Antibody variants against the quinol monooxygenase YgiN

The site on bacterial YgiN posed a mixed chemical problem. Helices and a neighbouring strand and loop placed greasy side chains among acidic and basic ones, so a binder had to cover nonpolar surface while satisfying nearby charges and backbone groups. All structures and binding effects here were computed, not measured, and may be mistaken.

Target sequence: MIKVIAKSFPKEGKVENILELSKELVKETLKENGCIKYEMYQDIKDPNVLIMIEEWETIEDLNSHMASEHFKRIVPKIGEYREKDSEISVCKKLI

Starting antibody Fv: VH: QVQLQQSGPELVRPGVSVKISCKGSGYTFKDYYMHWVKQSHAESLEWIGVIDPEYLTKNYNQKFKDKATMTVDISSSTAYLELARLTSEDSAIYYCARSPSELYPMDYWGQGTLVTVSS VL: DIVMTQTPKFLLVSAGDKVTITCKASQSGNNLYTWYQQKPGQSPKLLIYYVFVQYTGVPDRFTGSGYGTDFTFTISTVQAEDLAVYFCQQTSDSGNTFGGGTKVEIK

Predicted structure:
């Protein structure tokens, strides 16, 4: 099992733009083989911090996700609304 | 077998432009990102940028934004790097390299194209 | 802008030795780290990505580890064919940044 924690930092006033694009990304990603979890959260203290929490059966499933049509089409569009680079952690499960 | 075949060496004068090609074979060209990397000497790699052949999205290293232009021709499975207004500092080996996504590393590299800018 | 500081720049070792190469990023926040091998006259080859994941077909002696801003590449038992320059790379939304390289020579 692979866990991914991806923080993104929207430009001021652009959270909703990212959320709209993310709805389709989440919908299509949940159809993928090996996708266990794919959910977007907002930091309670800082509404300009969005967090995608992902779980994948294998690293190969994660790699296939990042090569998917919906990822390659949608993620660059989301990138236009980011203030700075995302913070991404790819983790293995220990416990 | 995945292969990236680059065009041959270029010897050019300062001030002209050069266009390097990179033909991909053994995979579906439009499904993979194409990166360009400059190697000025054995211990100096610099990322120039990346292009998605399918959606034509581009991301340039800011250092190269006024120097380099990336394009693709899907029908011939070929990526291009154009370098403008060459100086001696542009003399290097230039690599193409593919990746499945912008955040995945470069899994296959071309053989490199030597560009020499003579005075 | 992320600066990658790779050390050492040069290693002269004997076959069977352990090789350790370190990269330090100027900023924290992700673990999208890659290690490449470039043998003389060849293009770079992918060895390790996402800090610790071995690329397909990479021998077990090549490993990666690290967290935060400090990342380590190890060759547990170096062999003669491991003579190469090794590069780390950090990937972010804004692009890719390479370390300065480490030349490994076998005496």
């Amino acid at each position: 099992m692979i866990k991914v924690i991806a923080k993104s930092f929207p430009k001021e006033g652009k959270v909703e733009n990212i959320l709209e694009l993310s709805k389709e990304l989440v919908k299509e990603t949940l159809k993928e083989n090996g996708c266990i979890k794919y959910e977007m959260y907002q930091d309670i203290k800082d509404p300009n911090v969005l967090i995608m929490i992902e779980e994948w059966e294998t690293i190969e499933d994660l790699n296939s996700h990042m090569a998917s049509e919906h990822f390659k089409r949608i993620v660059p569009k989301i990138g236009e609304y980011r203030e700075k680079d995302s913070e991404i952690s790819v983790c293995k499960k220990l416990i | 077998q995945v292969q990236l075949q680059q065009s041959g060496p270029e010897l050019v004068r300062p001030g002209v432009s050069v266009k390097i090609s990179c033909k991909g074979s053994g995979y579906t060209f439009k499904d993979y990102y194409m990166h360009w990397v400059k190697q000025s000497h054995a211990e100096s790699l610099e990322w120039i940028g990346v292009i998605d052949p399918e959606y034509l999205t581009k991301n340039y290293n800011q250092k190269f934004k006024d120097k380099a232009t990336m394009t693709v021709d899907i029908s011939s499975s070929t990526a291009y790097l154009e370098l403008a207004r060459l100086t001696s500092e542009d003399s290097a080996i230039y690599y193409c390299a593919r990746s499945p996504s912008e955040l995945y590393p470069m899994d296959y590299w071309g053989q490199g194209t030597l560009v020499t800018v003579s005075s | 802008d992320i600066v990658m500081t790779q050390t050492p720049k040069f290693l002269l070792v004997s076959a069977g030795d352990k090789v350790t190469i370190t990269c330090k990023a100027s900023q924290s926040g992700n673990n999208l780290y890659t290690w490449y091998q470039q043998k003389p006259g060849q293009s770079p080859k992918l060895l390790i990505y996402y800090v610790f994941v071995q690329y397909t077909g990479v021998p077990d002696r090549f490993t990666g580890s690290g967290y935060g801003t400090d990342f380590t590449f190890t060759i547990s038992t170096v062999q003669a064919e491991d003579l190469a320059v090794y590069f780390c790379q950090q990937t972010s939304d804004s692009g890719n940044t390479f370390g300065g390289g480490t030349k490994v020579e076998i005496k």

H: and L: mark the antibody's heavy and light chains, each numbered sequentially; unprefixed residues belong to the target.

1. The first mutant combined H:aspartate 31 to glutamate, L:tyrosine 50 to asparagine, L:aspartate 93 to glycine and L:serine 94 to asparagine. The originals had contacted, respectively, Lys72; Ile59, Met66 and Val90; Arg82, Asp85 and Ser86; and Asp85. Per the model, affinity probably fell relative to the start. No reliable pose emerged; removing an aromatic ring and a salt-bridging acid may have contributed.

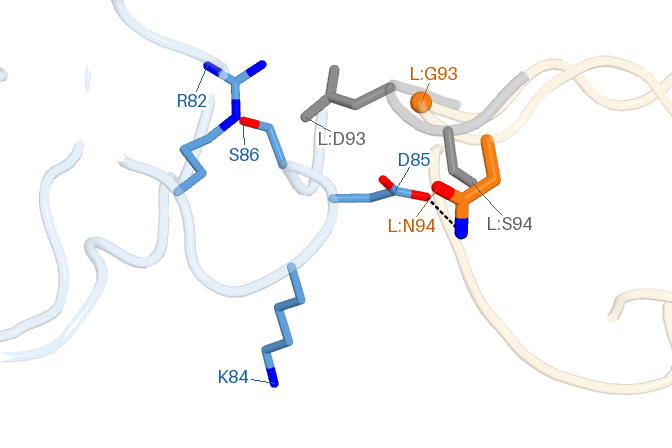
L:aspartate 93 to glycine and L:serine 94 to asparagine near Arg82, Asp85 and Ser86, with old side chains gray, new ones orange and target residues blue. Here and below, any dashes link polar atoms that lie close in one sampled model; only those that persist from model to model count as bonds in the text.

2. This mutant changed H:proline 100 to glutamine, H:serine 101 to leucine, L:leucine 32 to methionine and L:serine 94 to lysine. The proline had grazed Met66, Ala67 and Lys72, H:Ser101 had touched Met66, the leucine Ile88, and L:Ser94 had hydrogen-bonded to Asp85. The result was a large predicted affinity loss. Without a dependable structure, no single cause could be identified.

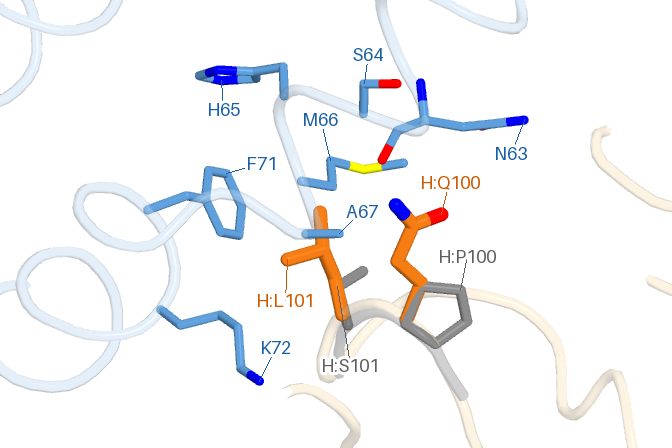
H:serine 101 to leucine and H:proline 100 to glutamine, laid onto the earlier pose near Met66, Ala67 and Lys72.

3. Next came H:tyrosine 32 to arginine, H:glutamate 54 to aspartate, H:tyrosine 55 to valine and L:serine 94 to threonine. The first two had skimmed Lys72, H:Tyr55 had engaged Glu69 and Arg73, and the serine Asp85. These mutations seemed to leave predicted affinity lower. The pose was uncertain, though valine plausibly covered less of the helix than tyrosine.

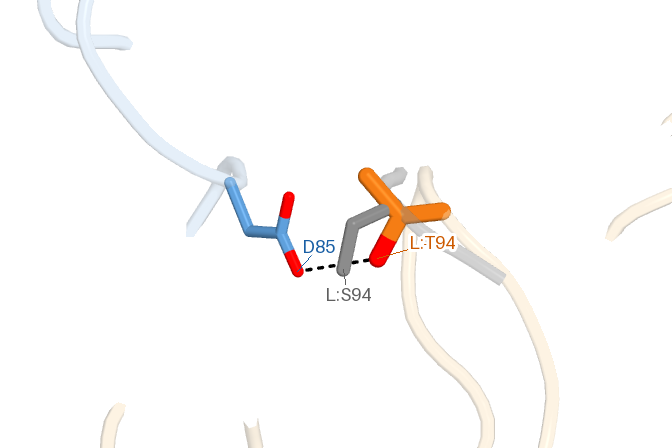
L:serine 94 to threonine beside Asp85.

4. H:proline 100 to threonine was paired with L:leucine 32 to methionine, replacing light helix contacts and a contact with Ile88. Per the model, affinity probably did not change, so the start remained the running best. Threonine rested against Ala67 and methionine against Ile88, apparently an even trade.

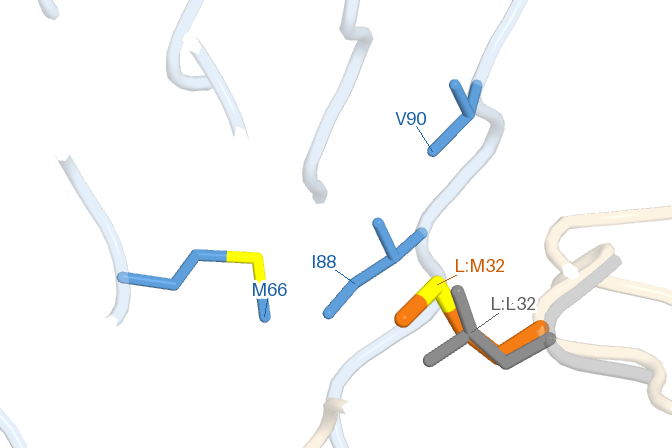
L:leucine 32 to methionine near Met66, Ile88 and Val90.

5. L:valine 53 to threonine altered a residue lying against Ile59. The prediction was affinity parity, and the mutation was not kept. Threonine made no persistent contact, suggesting that the valine contributed little.

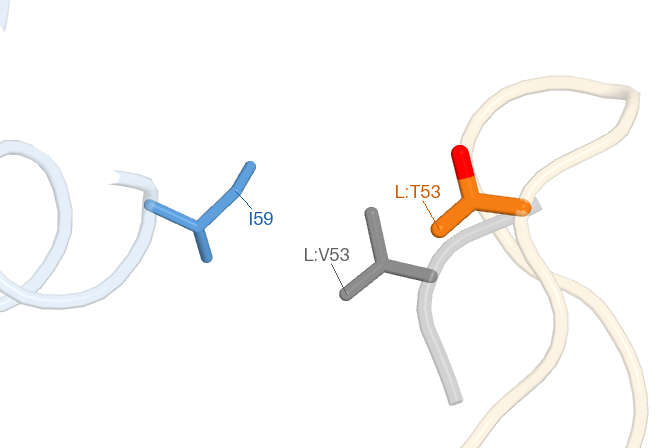
L:valine 53 to threonine beside Ile59.

6. L:aspartate 93 to glutamate lengthened an acid that had salt-bridged Arg82 and hydrogen-bonded to Ser86 while sitting near the like-charged Asp85. Predicted affinity came out higher, making this the running best. Glutamate kept those bonds and no longer pressed against Asp85, though it remained close; L:Asn30 lost contact with Glu87. Extra reach may have eased the fit in this setting.

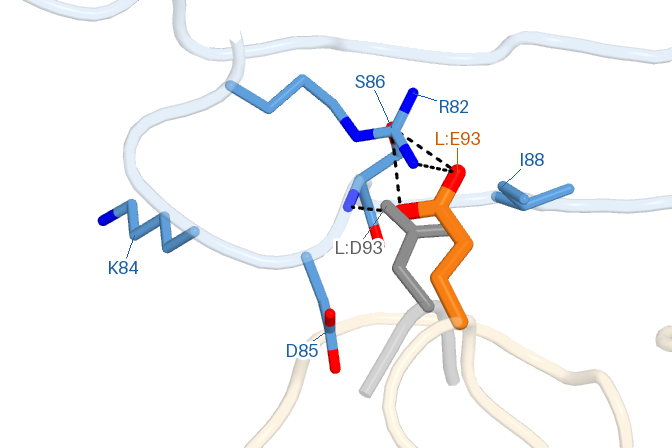
L:aspartate 93 to glutamate among Arg82, Asp85 and Ser86.

7. L:glutamate 93 to isoleucine put a hydrocarbon in place of the partner of Arg82 and Ser86. Per the model, affinity probably dropped sharply. Isoleucine only brushed the loop and Ile88, and a new L:Tyr49 contact with Ile59 did not compensate. The salt bridge and hydrogen bonds apparently outweighed any repulsion from Asp85.

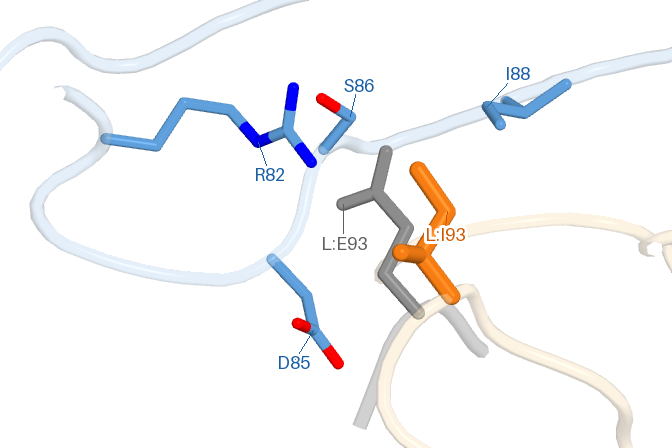
L:glutamate 93 to isoleucine near Arg82, Asp85, Ser86 and Ile88.

8. L:asparagine 31 to isoleucine changed a residue that had paired backbones with Ile88, touched Ser89 and Val90, and hydrogen-bonded to the Val90 backbone. A large affinity loss was predicted, with no trustworthy pose. Isoleucine lacks a side-chain amide, and its branching may have disturbed the pairing along the strand.

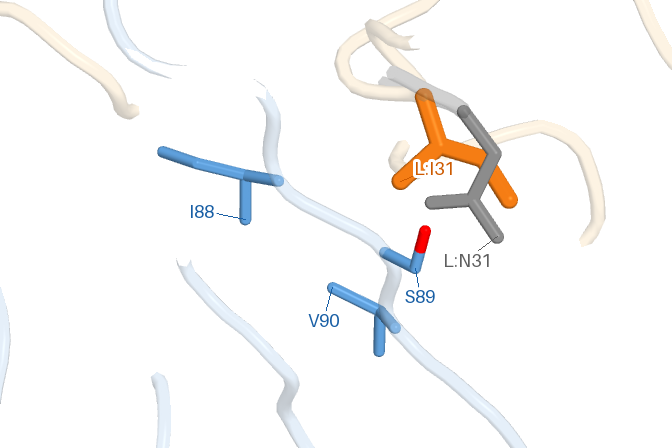
L:asparagine 31 to isoleucine beside Ile88, Ser89 and Val90.

9. This mutant joined L:asparagine 30 to serine with L:serine 92 to arginine. The asparagine had leaned on Ile88, and the serine had hydrogen-bonded to Asp85. The pair appeared to raise predicted affinity and became the running best. L:Ser30 added hydrogen bonds to the Ser86 and Ile88 backbones, while L:Arg92 salt-bridged Asp85; either could explain the gain. Elsewhere, Lys72 gained a backbone bond from H:Asp31 but lost salt bridges to H:Asp52 and H:Glu54.

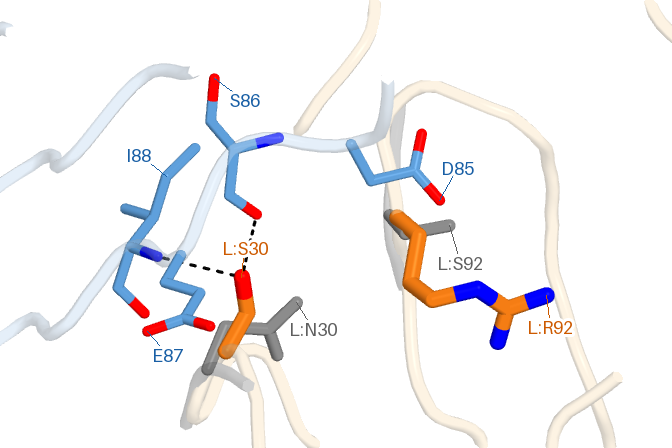
L:asparagine 30 to serine and L:serine 92 to arginine along Asp85, Ser86, Glu87 and Ile88.

10. The mutations were H:tyrosine 32 to isoleucine, H:glutamate 102 to aspartate, L:serine 30 to alanine and L:tyrosine 50 to arginine. The heavy-chain residues had made little or no contact, whereas L:Ser30 had bonded to target backbone and L:Tyr50 had covered Ile59, Met66 and Val90. Per the model, affinity probably fell steeply. No pose was convincing; losing the serine hydroxyl and putting charge on a greasy patch were both plausible causes.

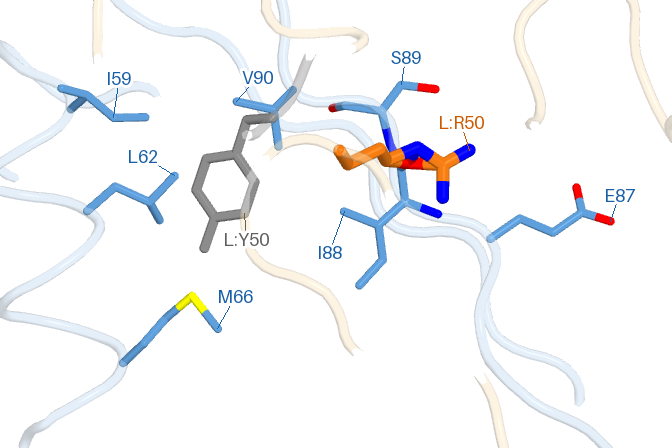
L:tyrosine 50 to arginine near Ile59, Met66 and Val90.

11. L:glutamate 93 to aspartate restored the shorter acid opposite Arg82 and Ser86. Affinity parity was predicted, and glutamate stayed. Aspartate made the same bonds and touched Asp85 again, while L:Tyr50 gained a hydrogen bond to Asn63. Glutamate's earlier advantage thus seemed to depend on its surroundings, perhaps because L:Arg92 now offset Asp85.

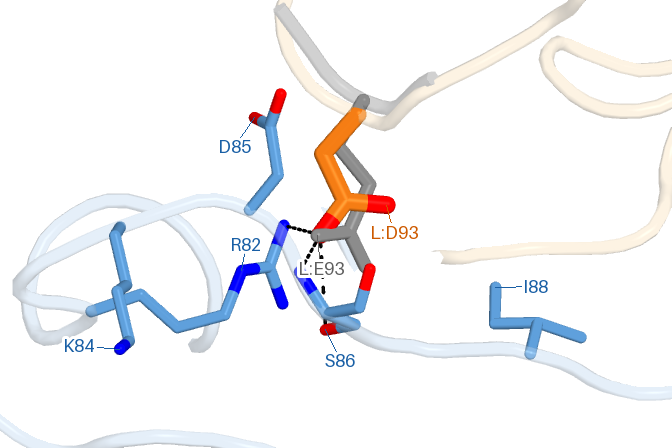
L:glutamate 93 to aspartate among Arg82, Asp85 and Ser86.

12. H:leucine 103 to tryptophan came with L:glycine 29 to proline. The leucine had lightly touched Met66 and Ile88, and the glycine Glu87. Predicted affinity ended up much lower, and the complex could not be placed reliably. Tryptophan may have been too bulky, or proline may have distorted the loop carrying L:Ser30 and L:Asn31.

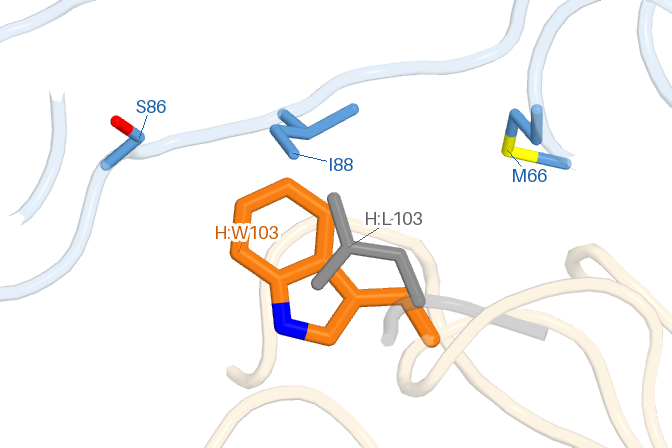
H:leucine 103 to tryptophan near Met66, Ser86 and Ile88.

13. H:aspartate 52 to leucine replaced an acid that by then had no stable target contact. Per the model, affinity probably rose, and this mutant became the running best. Leucine lay against Lys72, presumably using the lysine's hydrocarbon stem. H:Ser101 reached Ala67 and H:Leu103 settled onto Met66, while L:Tyr50 left Met66 and hydrogen-bonded to Asn63.

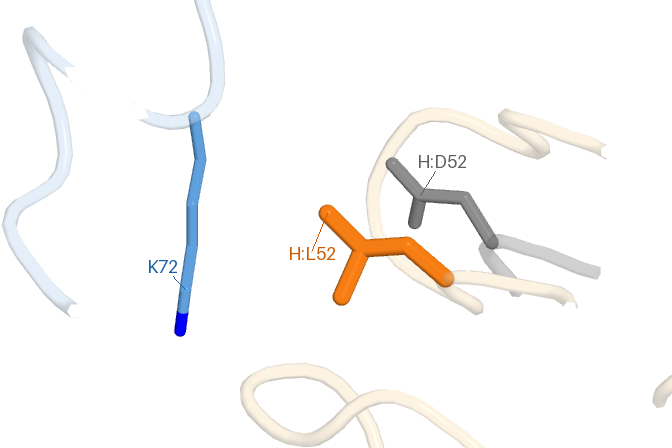
H:aspartate 52 to leucine beside Lys72.

14. This mutant changed H:tyrosine 55, H:glutamate 102, H:leucine 103 and H:tyrosine 104, each to phenylalanine. H:Tyr55 had hydrogen-bonded to Glu69 and touched Lys72 and Arg73, H:Glu102 had no lasting contact, H:Leu103 had met Met66, and H:Tyr104 Asn63. An affinity gain was predicted, and the whole set joined the running best. H:Phe103 spanned Met66, Phe71 and Ile88; H:Phe55 lay across Glu69, Lys72 and Arg73 without the hydrogen bond; H:Phe104 kept Asn63; and H:Phe102 remained unengaged. Broader nonpolar coverage was a likely reason, but no mutation was tested alone.

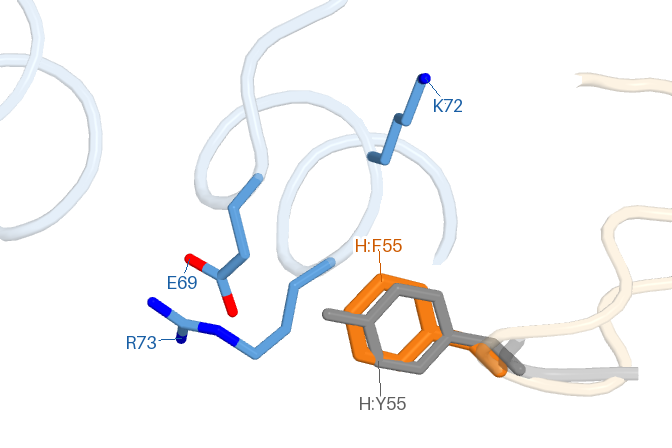
H:tyrosine 55 to phenylalanine near Glu69, Lys72 and Arg73.

15. L:serine 30 to aspartate changed the residue bonded to the Ser86 and Ile88 backbones. This appeared to leave predicted affinity far lower. Aspartate still touched Ile88 but lost the hydrogen bonds, and the H:Phe55–Glu69 and L:Glu93–Arg82 packing loosened. A carboxylate cannot donate hydrogen bonds as a hydroxyl does, and nearby Glu87 may have repelled it.

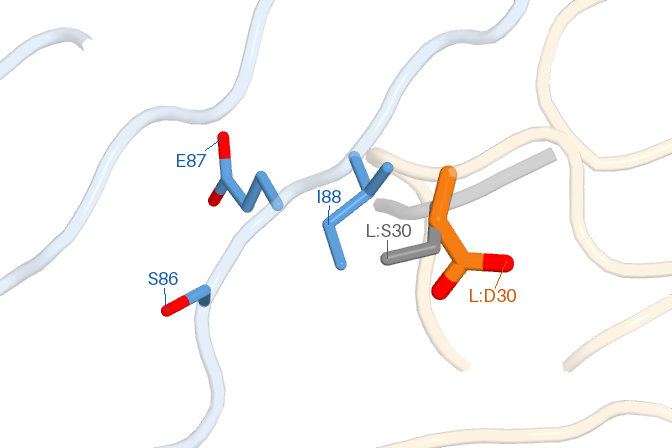
L:serine 30 to aspartate beside Ser86, Glu87 and Ile88.

The best design overall was mutant 14, predicted to bind far better than the start, with a confidently modelled interface. It carried L:Ser30, L:Arg92, L:Glu93, H:Leu52, H:Phe55, H:Phe102, H:Phe103 and H:Phe104.

Final sequence: VH: QVQLQQSGPELVRPGVSVKISCKGSGYTFKDYYMHWVKQSHAESLEWIGVILPEFLTKNYNQKFKDKATMTVDISSSTAYLELARLTSEDSAIYYCARSPSFFFPMDYWGQGTLVTVSS VL: DIVMTQTPKFLLVSAGDKVTITCKASQSGSNLYTWYQQKPGQSPKLLIYYVFVQYTGVPDRFTGSGYGTDFTFTISTVQAEDLAVYFCQQTRESGNTFGGGTKVEIK

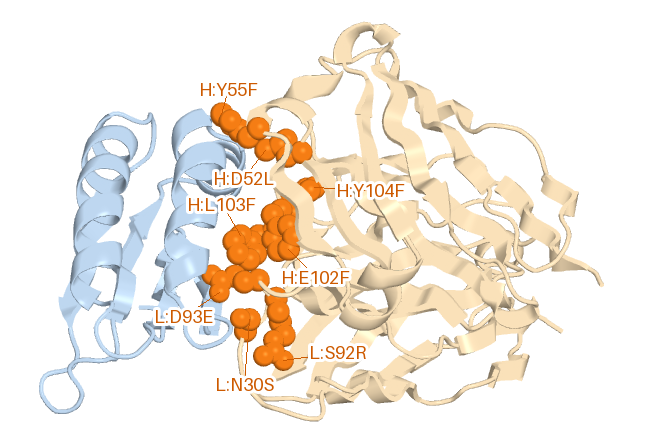
The whole final complex, with the target pale blue, the binder pale orange and side chains that differ from the start as orange spheres.

Along the target's loop and strand, the predictions favored precise polar partners: an acid at L:93 for Arg82 and Ser86, and serine at L:30 and asparagine at L:31 for the exposed backbone. Asp85 was met by L:Ser94 and L:Arg92, although neither was tested in isolation.

On the helices they favored nonpolar cover: leucine at H:52 against Lys72 and, on evidence from combined mutations, aromatic rings at H:55 over Lys72 and Arg73, at H:103 over Met66, Phe71 and Ile88, and at L:50 over Ile59 and Val90. Conservative changes at L:32, L:53 and H:100 were tolerated. The clearest things to avoid, according to the predictions, were isoleucine at L:31 or L:93 and aspartate at L:30.